# Tuning a minibinder against a DUF6668 family protein

The target is a DUF6668 family protein from Actinomycetes.

Target sequence, possibly a single domain: MVETSELATLWCLGTHGGSGETRIASQNDDWRGANHSWPVSVSGTVKVLLLARSHMSGLRAAQRAIIQWASGLVPNVEVIGLAIVADAPGRLPRALRDTAQVVGGGVPRIWHLPWIESWRLEESSNSADQPRELRKFLKEISSLIDPYVETLPKKGNDDD

Starting binder: MSLKETFVERLRELLPRAFEEMLKKNGGKPIDVENEEVLEPLLEVWRKAYKEFKREERREKRRQ

Co-folded model of the target and the binder:
């Protein structure tokens, strides 16, 4: 765990390398990537979104993170849910679907995000090219963490 | 309240108690929770609770 004084409305925590942490955190100026470590704020409770790819080792990493949090080992953190990012096109095999269901049972909410080819290619993308499922997910997250903020003008970003 | 929400709440009651028991058995020494072998008792608590949750879920479907 790493102490932070950085302010964010959401911390995105990739439970393993390659889980999409940076890509998800970049979708909102007020979100931060946790760099695979639990953020420990000196100033209060932080909200965390867990991320994992849809393969067995990714789901196990997600379960390990959930156990740490649910067992009381991560103070002042509220996990809002787990986003599982598809690691391949097509449907998940039954073993992975069953495991994802078990692991997702340990968080308040679970999202299944599709395969995003542009992220694998490291291409810049604008919001108009995003899959519909990703746009819906991002809107749901914003509503969960800041319901009133969605109806207000967004503060300008003074930094590049 | 959904059955899933009830299961999450149950885990958050059960897992801290199981972890406290592990700490007592370890003489109060720190436990490396990133070690899978150390997490096994917590995984067993999760597995048992999930089985009970799924049995309750099946029971509710049959009543409908």
């Amino acid at each position: 765990m790493v102490e932070t004084s950085e302010l964010a409305t959401l911390w995105c925590l990739g439970t393993h390398g390659g889980s999409g942490e940076t890509r998800i955190a970049s979708q909102n100026d007020d979100w931060r990537g946790a760099n695979h470590s639990w953020p420990v704020s000196v100033s209060g409770t932080v909200k965390v979104l867990l991320l994992a790819r849809s393969h067995m080792s990714g789901l196990r990493a997600a379960q390990r993170a959930i156990i740490q949090w649910a067992s009381g080992l991560v103070p002042n953190v509220e996990v809002i849910g787990l986003a599982i990012v598809a690691d391949a096109p097509g449907r998940l095999p039954r073993a992975l679907r069953d495991t994802a269901q078990v692991v997702g049972g340990g968080v308040p909410r679970i999202w299944h995000l599709p395969w995003i080819e542009s992220w694998r290619l490291e291409e810049s993308s604008n919001s108009a090219d995003q899959p519909r499922e990703l746009r819906k997910f991002l809107k749901e997250i914003s509503s969960l963490i800041d319901p009133y903020v969605e109806t207000l003008p967004k503060k300008g970003n003074d930094d590049d | 309240m959904s059955l899933k929400e009830t299961f999450v709440e149950r885990l958050r009651e059960l897992l801290p108690r199981a972890f406290e028991e592990m700490l007592k058995k370890n003489g109060g020494k720190p436990i490396d929770v990133e070690n899978e072998e150390v997490l096994e008792p917590l995984l067993e608590v999760w597995r048992k609770a999930y089985k009970e949750f799924k049995r309750e879920e099946r029971r509710e479907k049959r009543r409908q």

Every structure here, and every effect of a mutation on binding, is a computed prediction rather than a measurement.

## L11A

Does L11A help or harm binding? It harms predicted binding badly. The binder's L11, in its first helix, only grazes target G105 and G106, yet with alanine no reliable pose emerges. Contacts do not explain this; perhaps leucine supports the binder's own fold.

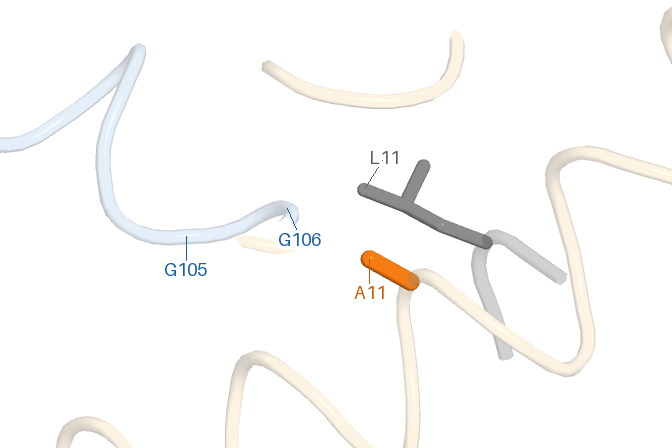
L11A near target G105 and G106, with the old side chain gray, the new one orange and target residues blue. In every panel, a dashed line is a polar contact in that particular model; only those that persist from model to model count as bonds in the text.

## F19Y

How does F19Y rate as a modification? Beneficial, by prediction. Either ring, late in the first helix, rests against target L73, so the contacts leave the gain unexplained. Tyrosine's hydroxyl may suit a partly exposed site. This design becomes the parent, the best so far and the base for further mutations.

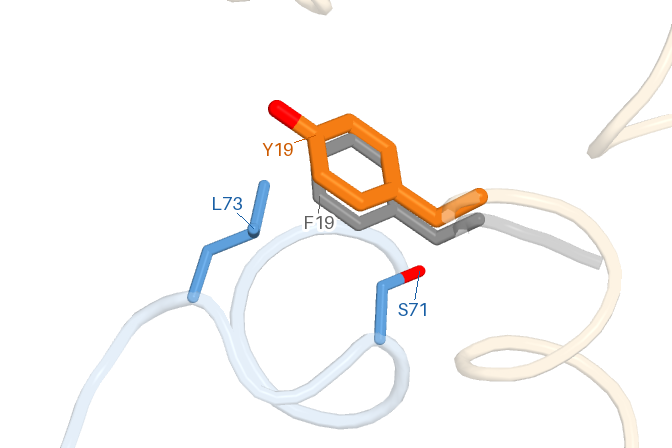
F19Y beside target S71 and L73.

## F7K

Is binding worse or better with F7K? Worse, the prediction says. Phenylalanine in the first helix lies against target G105, whereas lysine hardly reaches it. A flexible, charged chain may cover glycine's exposed backbone less well than a ring. The parent stays.

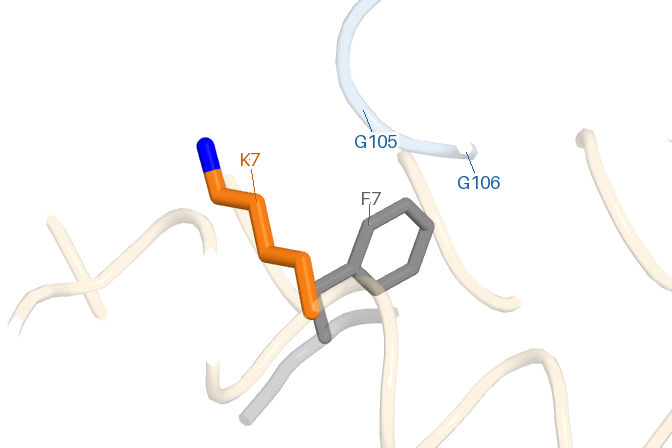
F7K near target G105 and G106.

## F7V+P16I+Y50L

Does F7V+P16I+Y50L help or harm? It does great harm to modelled binding. Valine loses hold of target G105, isoleucine keeps proline's contact with target S71, and residue 50, in the second helix, moves from target V102 to G105. Binder R12 gains a hydrogen bond to the target's W69 backbone, while binder L15 leaves S71. No single mutation can be blamed, and none is kept.

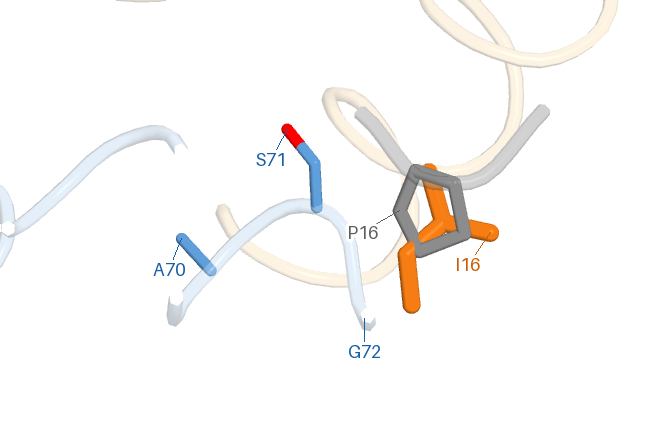
P16I with target A70, S71 and G72.

## L15H

What should we make of L15H? Very harmful, most likely, as predicted. Leucine in the first helix sits on target A70 and S71; with histidine, the binder finds no dependable placement. A polar ring probably fits this small patch poorly. L15 stays.

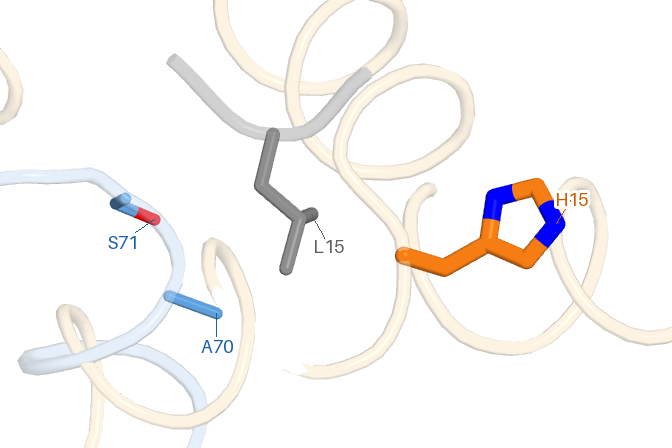
L15H, laid onto the parent's pose, by target A70 and S71.

## L11F+L43N+Y50H

Is binding worse or better with L11F+L43N+Y50H? Much worse, as computed, and the pose becomes uncertain. In the parent, L43 in the second helix covers target Q63 and I67, Y50 meets target V102, and L11 lies at the fringe. Polar asparagine seems a poor partner for I67, but any of the mutations could be responsible. All are dropped.

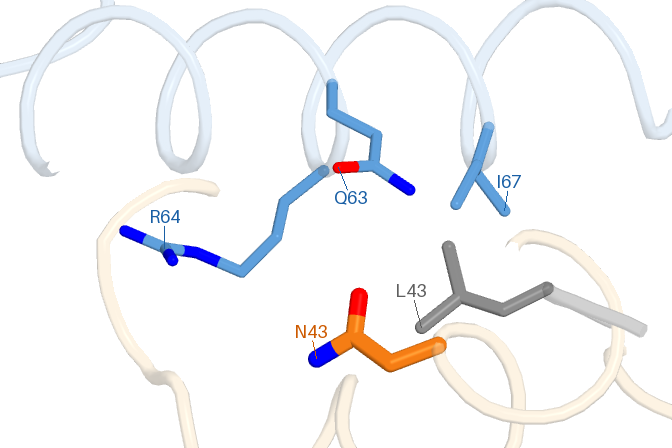
L43N with target Q63, R64 and I67.

## K4M

Does K4M help or harm? It harms predicted binding. Lysine, early in the first helix, brushes target G104 and V107 through I110. Methionine brushes only G105, and binder V8 loses target G106. A polar group may be useful beside this stretch of backbone. The parent is unchanged.

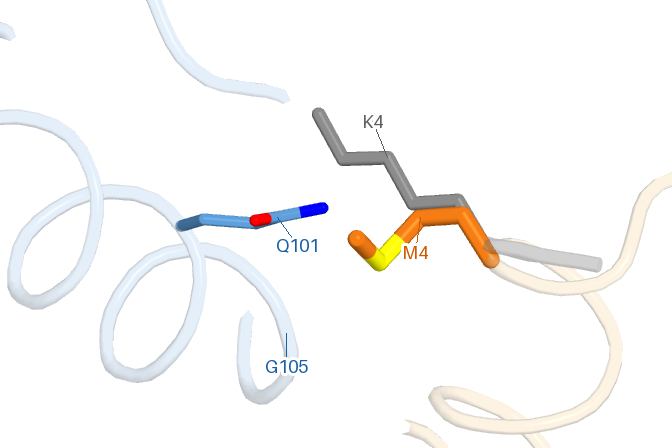
K4M near target Q101 and G105, with the parent laid onto the new pose.

## V8I+Y19F+W46H

How does V8I+Y19F+W46H rate? Severely harmful in the prediction, with no trustworthy pose. The parent's W46, in the second helix, spans target Q63, I66, I67, V102, V103 and G106 and hydrogen-bonds to the V102 backbone. Histidine probably cannot fill that space. But this design also enlarges residue 8, next to target G106 and V107, and undoes the tyrosine by target L73, so the cause is unresolved. It is set aside.

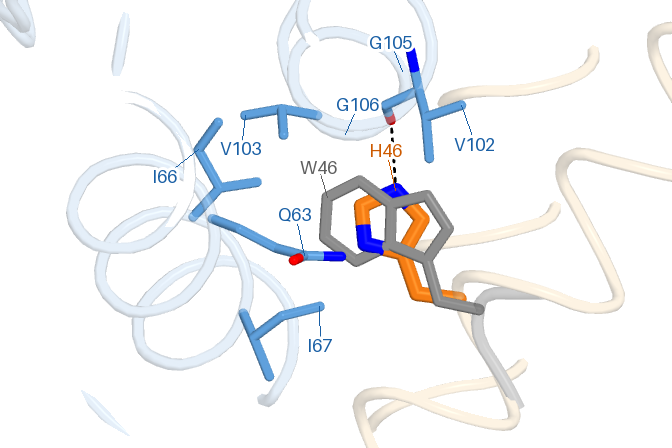
W46H among target Q63, I66, I67, V102, V103 and G106.

## V8A

Is binding worse or better with V8A? Better, as modelled. Alanine keeps valine's contacts with target G106 and V107 and adds a backbone-to-backbone hydrogen bond with target G105. Binder P16 also reaches target A70. The smaller side chain plausibly lets the first helix settle closer. This is the new parent.

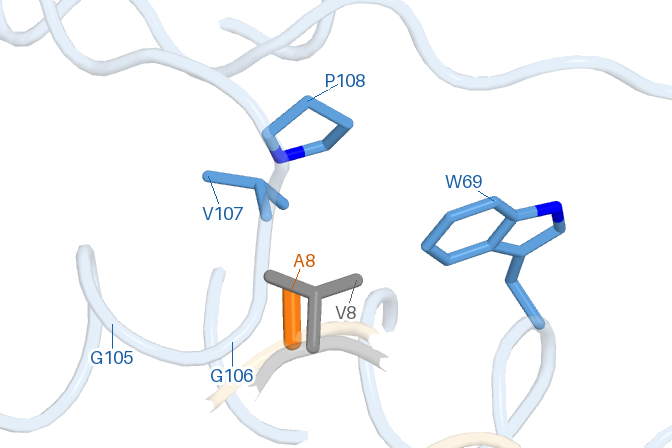
V8A against target G105, G106 and V107.

## P16I

Does P16I alone help or harm? It harms predicted binding greatly. Proline touches target A70 and S71, while isoleucine keeps only S71. Binder A8 also loses its bond to target G105 and its contact with G106. Branching close to the backbone may nudge the helix out of place. The parent keeps proline.

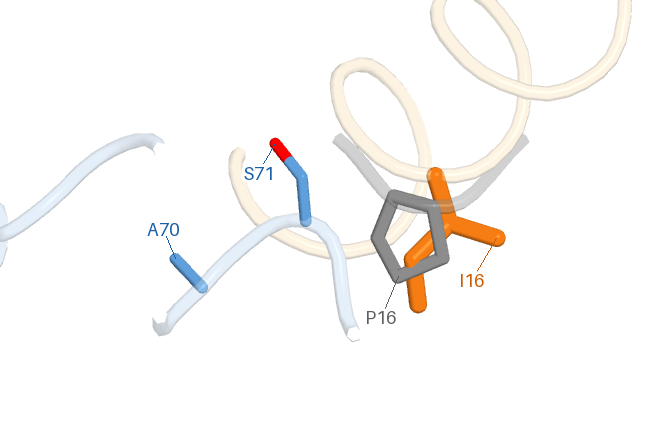
P16I beside target A70 and S71.

## S2T

How does S2T rate? Neutral, most likely, by prediction. Neither residue, in the binder's opening loop, has a lasting contact with the target. Binder P16 slips off target A70 at no evident cost. Serine remains.

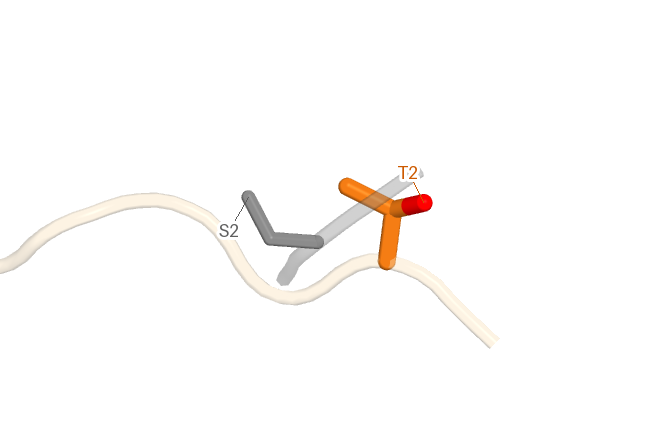
S2T, with the parent laid onto the new pose and no target residue close enough to draw.

## Y19D+E34F+K54H

Is binding worse or better with Y19D+E34F+K54H? Far worse, as computed, and the pose shifts. In the binder's connecting loop, F34 lies on target I67 and Q68, where glutamate only skimmed Q68. But aspartate gives up target L73, and H54 loses lysine's faint touch on target Q101. Binder P16 and V33 lose contacts too. Short, charged aspartate is a plausible culprit, though it is not tested alone. Nothing carries forward.

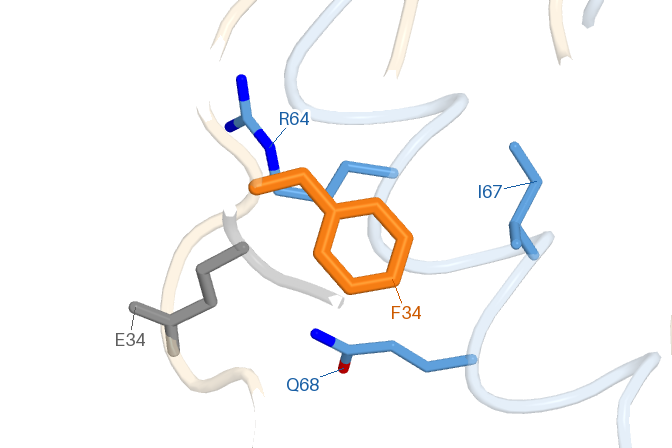
E34F with target R64, I67 and Q68.

## K4H+R12K+P16F

Does K4H+R12K+P16F help or harm? It helps, in the prediction. Where this parent's K4 has no stable contact, histidine hydrogen-bonds to the backbone of target G104 and V107 and rests on P108. K12 keeps arginine's contacts with target W69 and A70, and F16 trades target A70 for G72 while keeping S71.

Binder Y19 gains target S71 and binder Y50 gains Q101, though A8 loses G105 and G106, and L15 loses S71. Histidine's bonds and phenylalanine's flat face could both contribute, so credit belongs to the set, which becomes the parent.

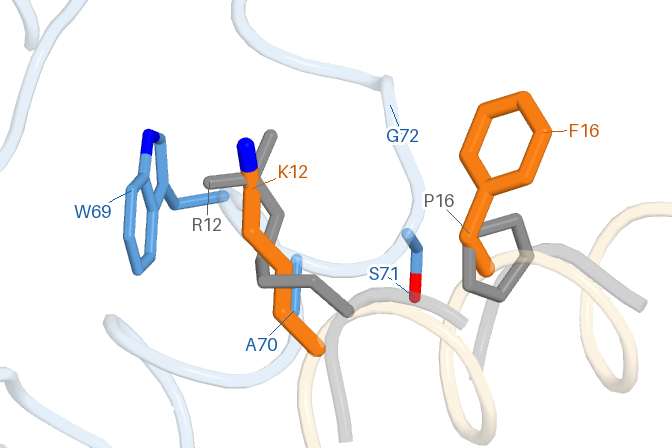
P16F and R12K along target W69, A70, S71 and G72.

## S2T

How does S2T rate on this parent? Most likely neutral in predicted binding. Residue 2 still holds nothing on the target, and a new hydrogen bond from binder E34 to target Q68 brings no clear gain. The parent stands.

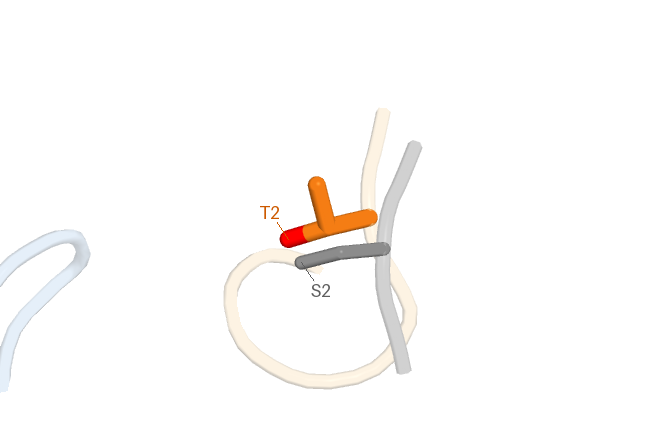
S2T, with no target residue near enough to draw.

## H4L+V33Y+W46R

Is binding worse or better with H4L+V33Y+W46R? Much worse, as modelled, with no credible pose. Leucine cannot make histidine's side-chain hydrogen bonds, and tyrosine adds bulk where valine meets target Q68 and L73. Arginine brings charge to tryptophan's largely nonpolar site around target I67 and V102. Any of these might be costly, and all are discarded.

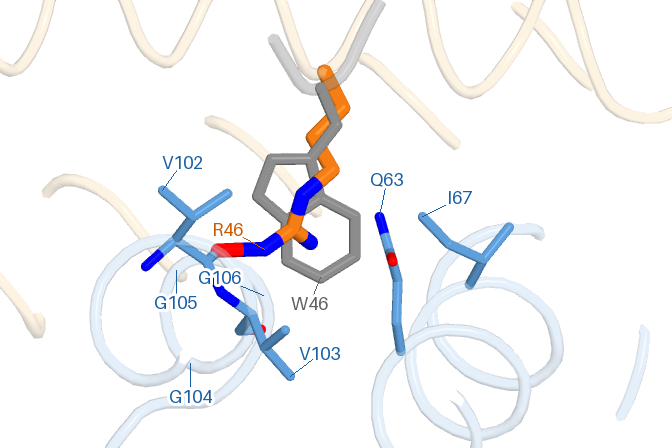
W46R among target Q63, I67, V102, V103 and G106.

## F7H+V33T+Y50F

Does F7H+V33T+Y50F help or harm? It helps predicted binding. Threonine, in the connecting loop, keeps valine's contacts with target Q68 and L73 and adds I67. F50 holds target Q101 and V102 as tyrosine did, suggesting the hydroxyl is dispensable. Binder E5 gains target P108, and binder E34 gains target R64.

H7 scarcely touches target G105, so phenylalanine's close contact there is not essential. The mutations pass into the parent together, their separate effects unknown.

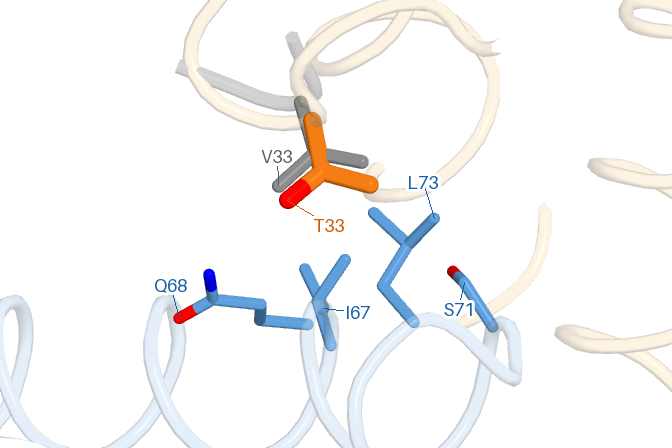
V33T with target I67, Q68 and L73.

## H4F+L11Q+F50V

How does H4F+L11Q+F50V rate? Highly harmful, most likely, according to the prediction. Phenylalanine loses histidine's backbone bonds and its contacts with target P108 and I110. The pose moves: Q11 lands on target P108, and V50 leaves target Q101 and V102 for G105. Binder L15 and Y19 find new contacts, but binder E5 loses its salt bridge with target R109, and A8 leaves V107. The blame cannot be divided, and the parent stays.

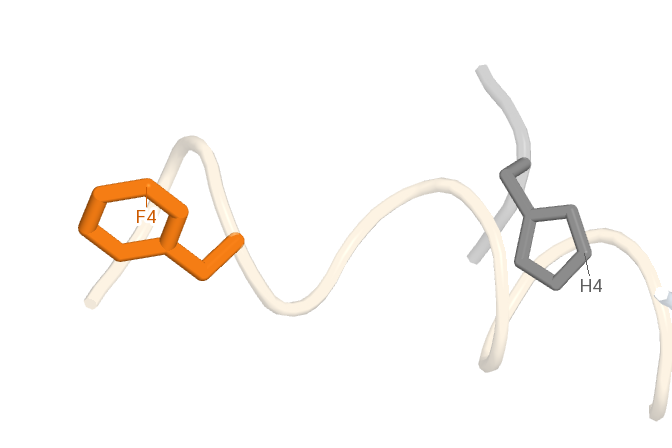
H4F, with the parent laid onto the new pose and no target residue within drawing range.

## L42R

Is binding worse or better with L42R? Far worse, by prediction. Leucine in the second helix leans on target I67, and with arginine no convincing pose forms. A long, charged side chain probably disrupts this hydrophobic contact. L42 is retained.

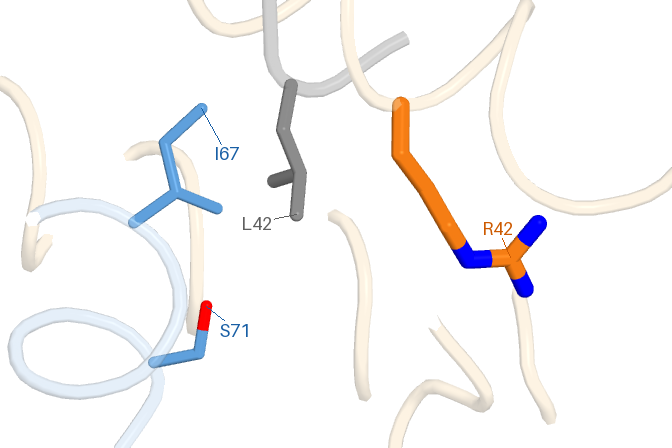
L42R, laid onto the parent's pose, near target I67 and S71.

## A8S

Does A8S help or harm? It does heavy harm to computed binding and leaves the pose in doubt. Alanine's methyl sits against target V107. Serine is barely larger, so the likelier trouble is a hydroxyl buried without a partner, or a less stable helix. Alanine stays.

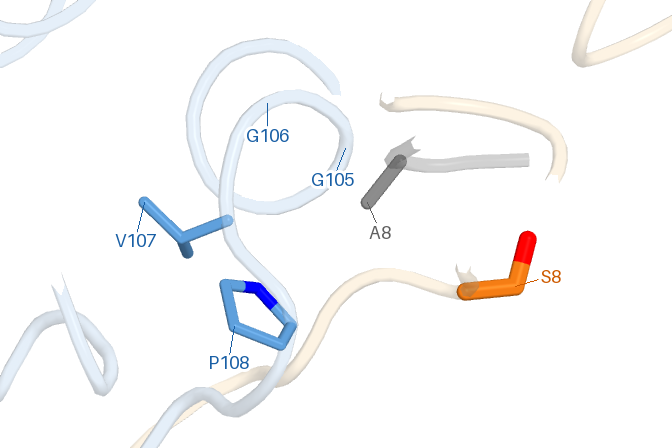
A8S, laid onto the parent's pose, by target G105, G106, V107 and P108.

## What this target wants

The best design overall carries K4H+F7H+V8A+R12K+P16F+F19Y+V33T+Y50F. Its predicted binding is far better than the starting binder's, and its interface is modelled with confidence.

Final binder: MSLHETHAERLKELLFRAYEEMLKKNGGKPIDTENEEVLEPLLEVWRKAFKEFKREERREKRRQ

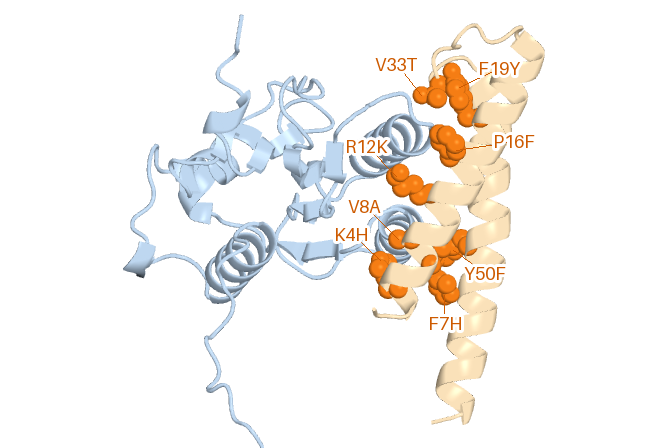
The whole final complex, with the target pale blue, the binder pale orange and side chains that differ from the start as orange spheres.

The predictions favor a hydrophobic center: binder W46 between the target's helices at I67 and V102, with L42 and L43 on I67 and an aromatic residue 50 on Q101 and V102. Of these, only L42 is tested alone.

Along the binder's first helix, they favor small, nonpolar A8 against target V107, L15 on target A70 and Y19 on target S71 and L73. L11 also matters, despite little direct contact. With support only from combined mutations, they favor H4 bonding to the target's G104 and V107 backbone, F16 over S71 and G72, and compact T33 by I67, Q68 and L73. At the edges, binder E5 and E34 form salt bridges with target R109 and R64.

The predictions argue against charge at binder position 42, histidine at 15, serine at 8, alanine at 11, isoleucine at 16, lysine at 7 and methionine at 4. Every design that replaces W46 also fares far worse, though always alongside other mutations.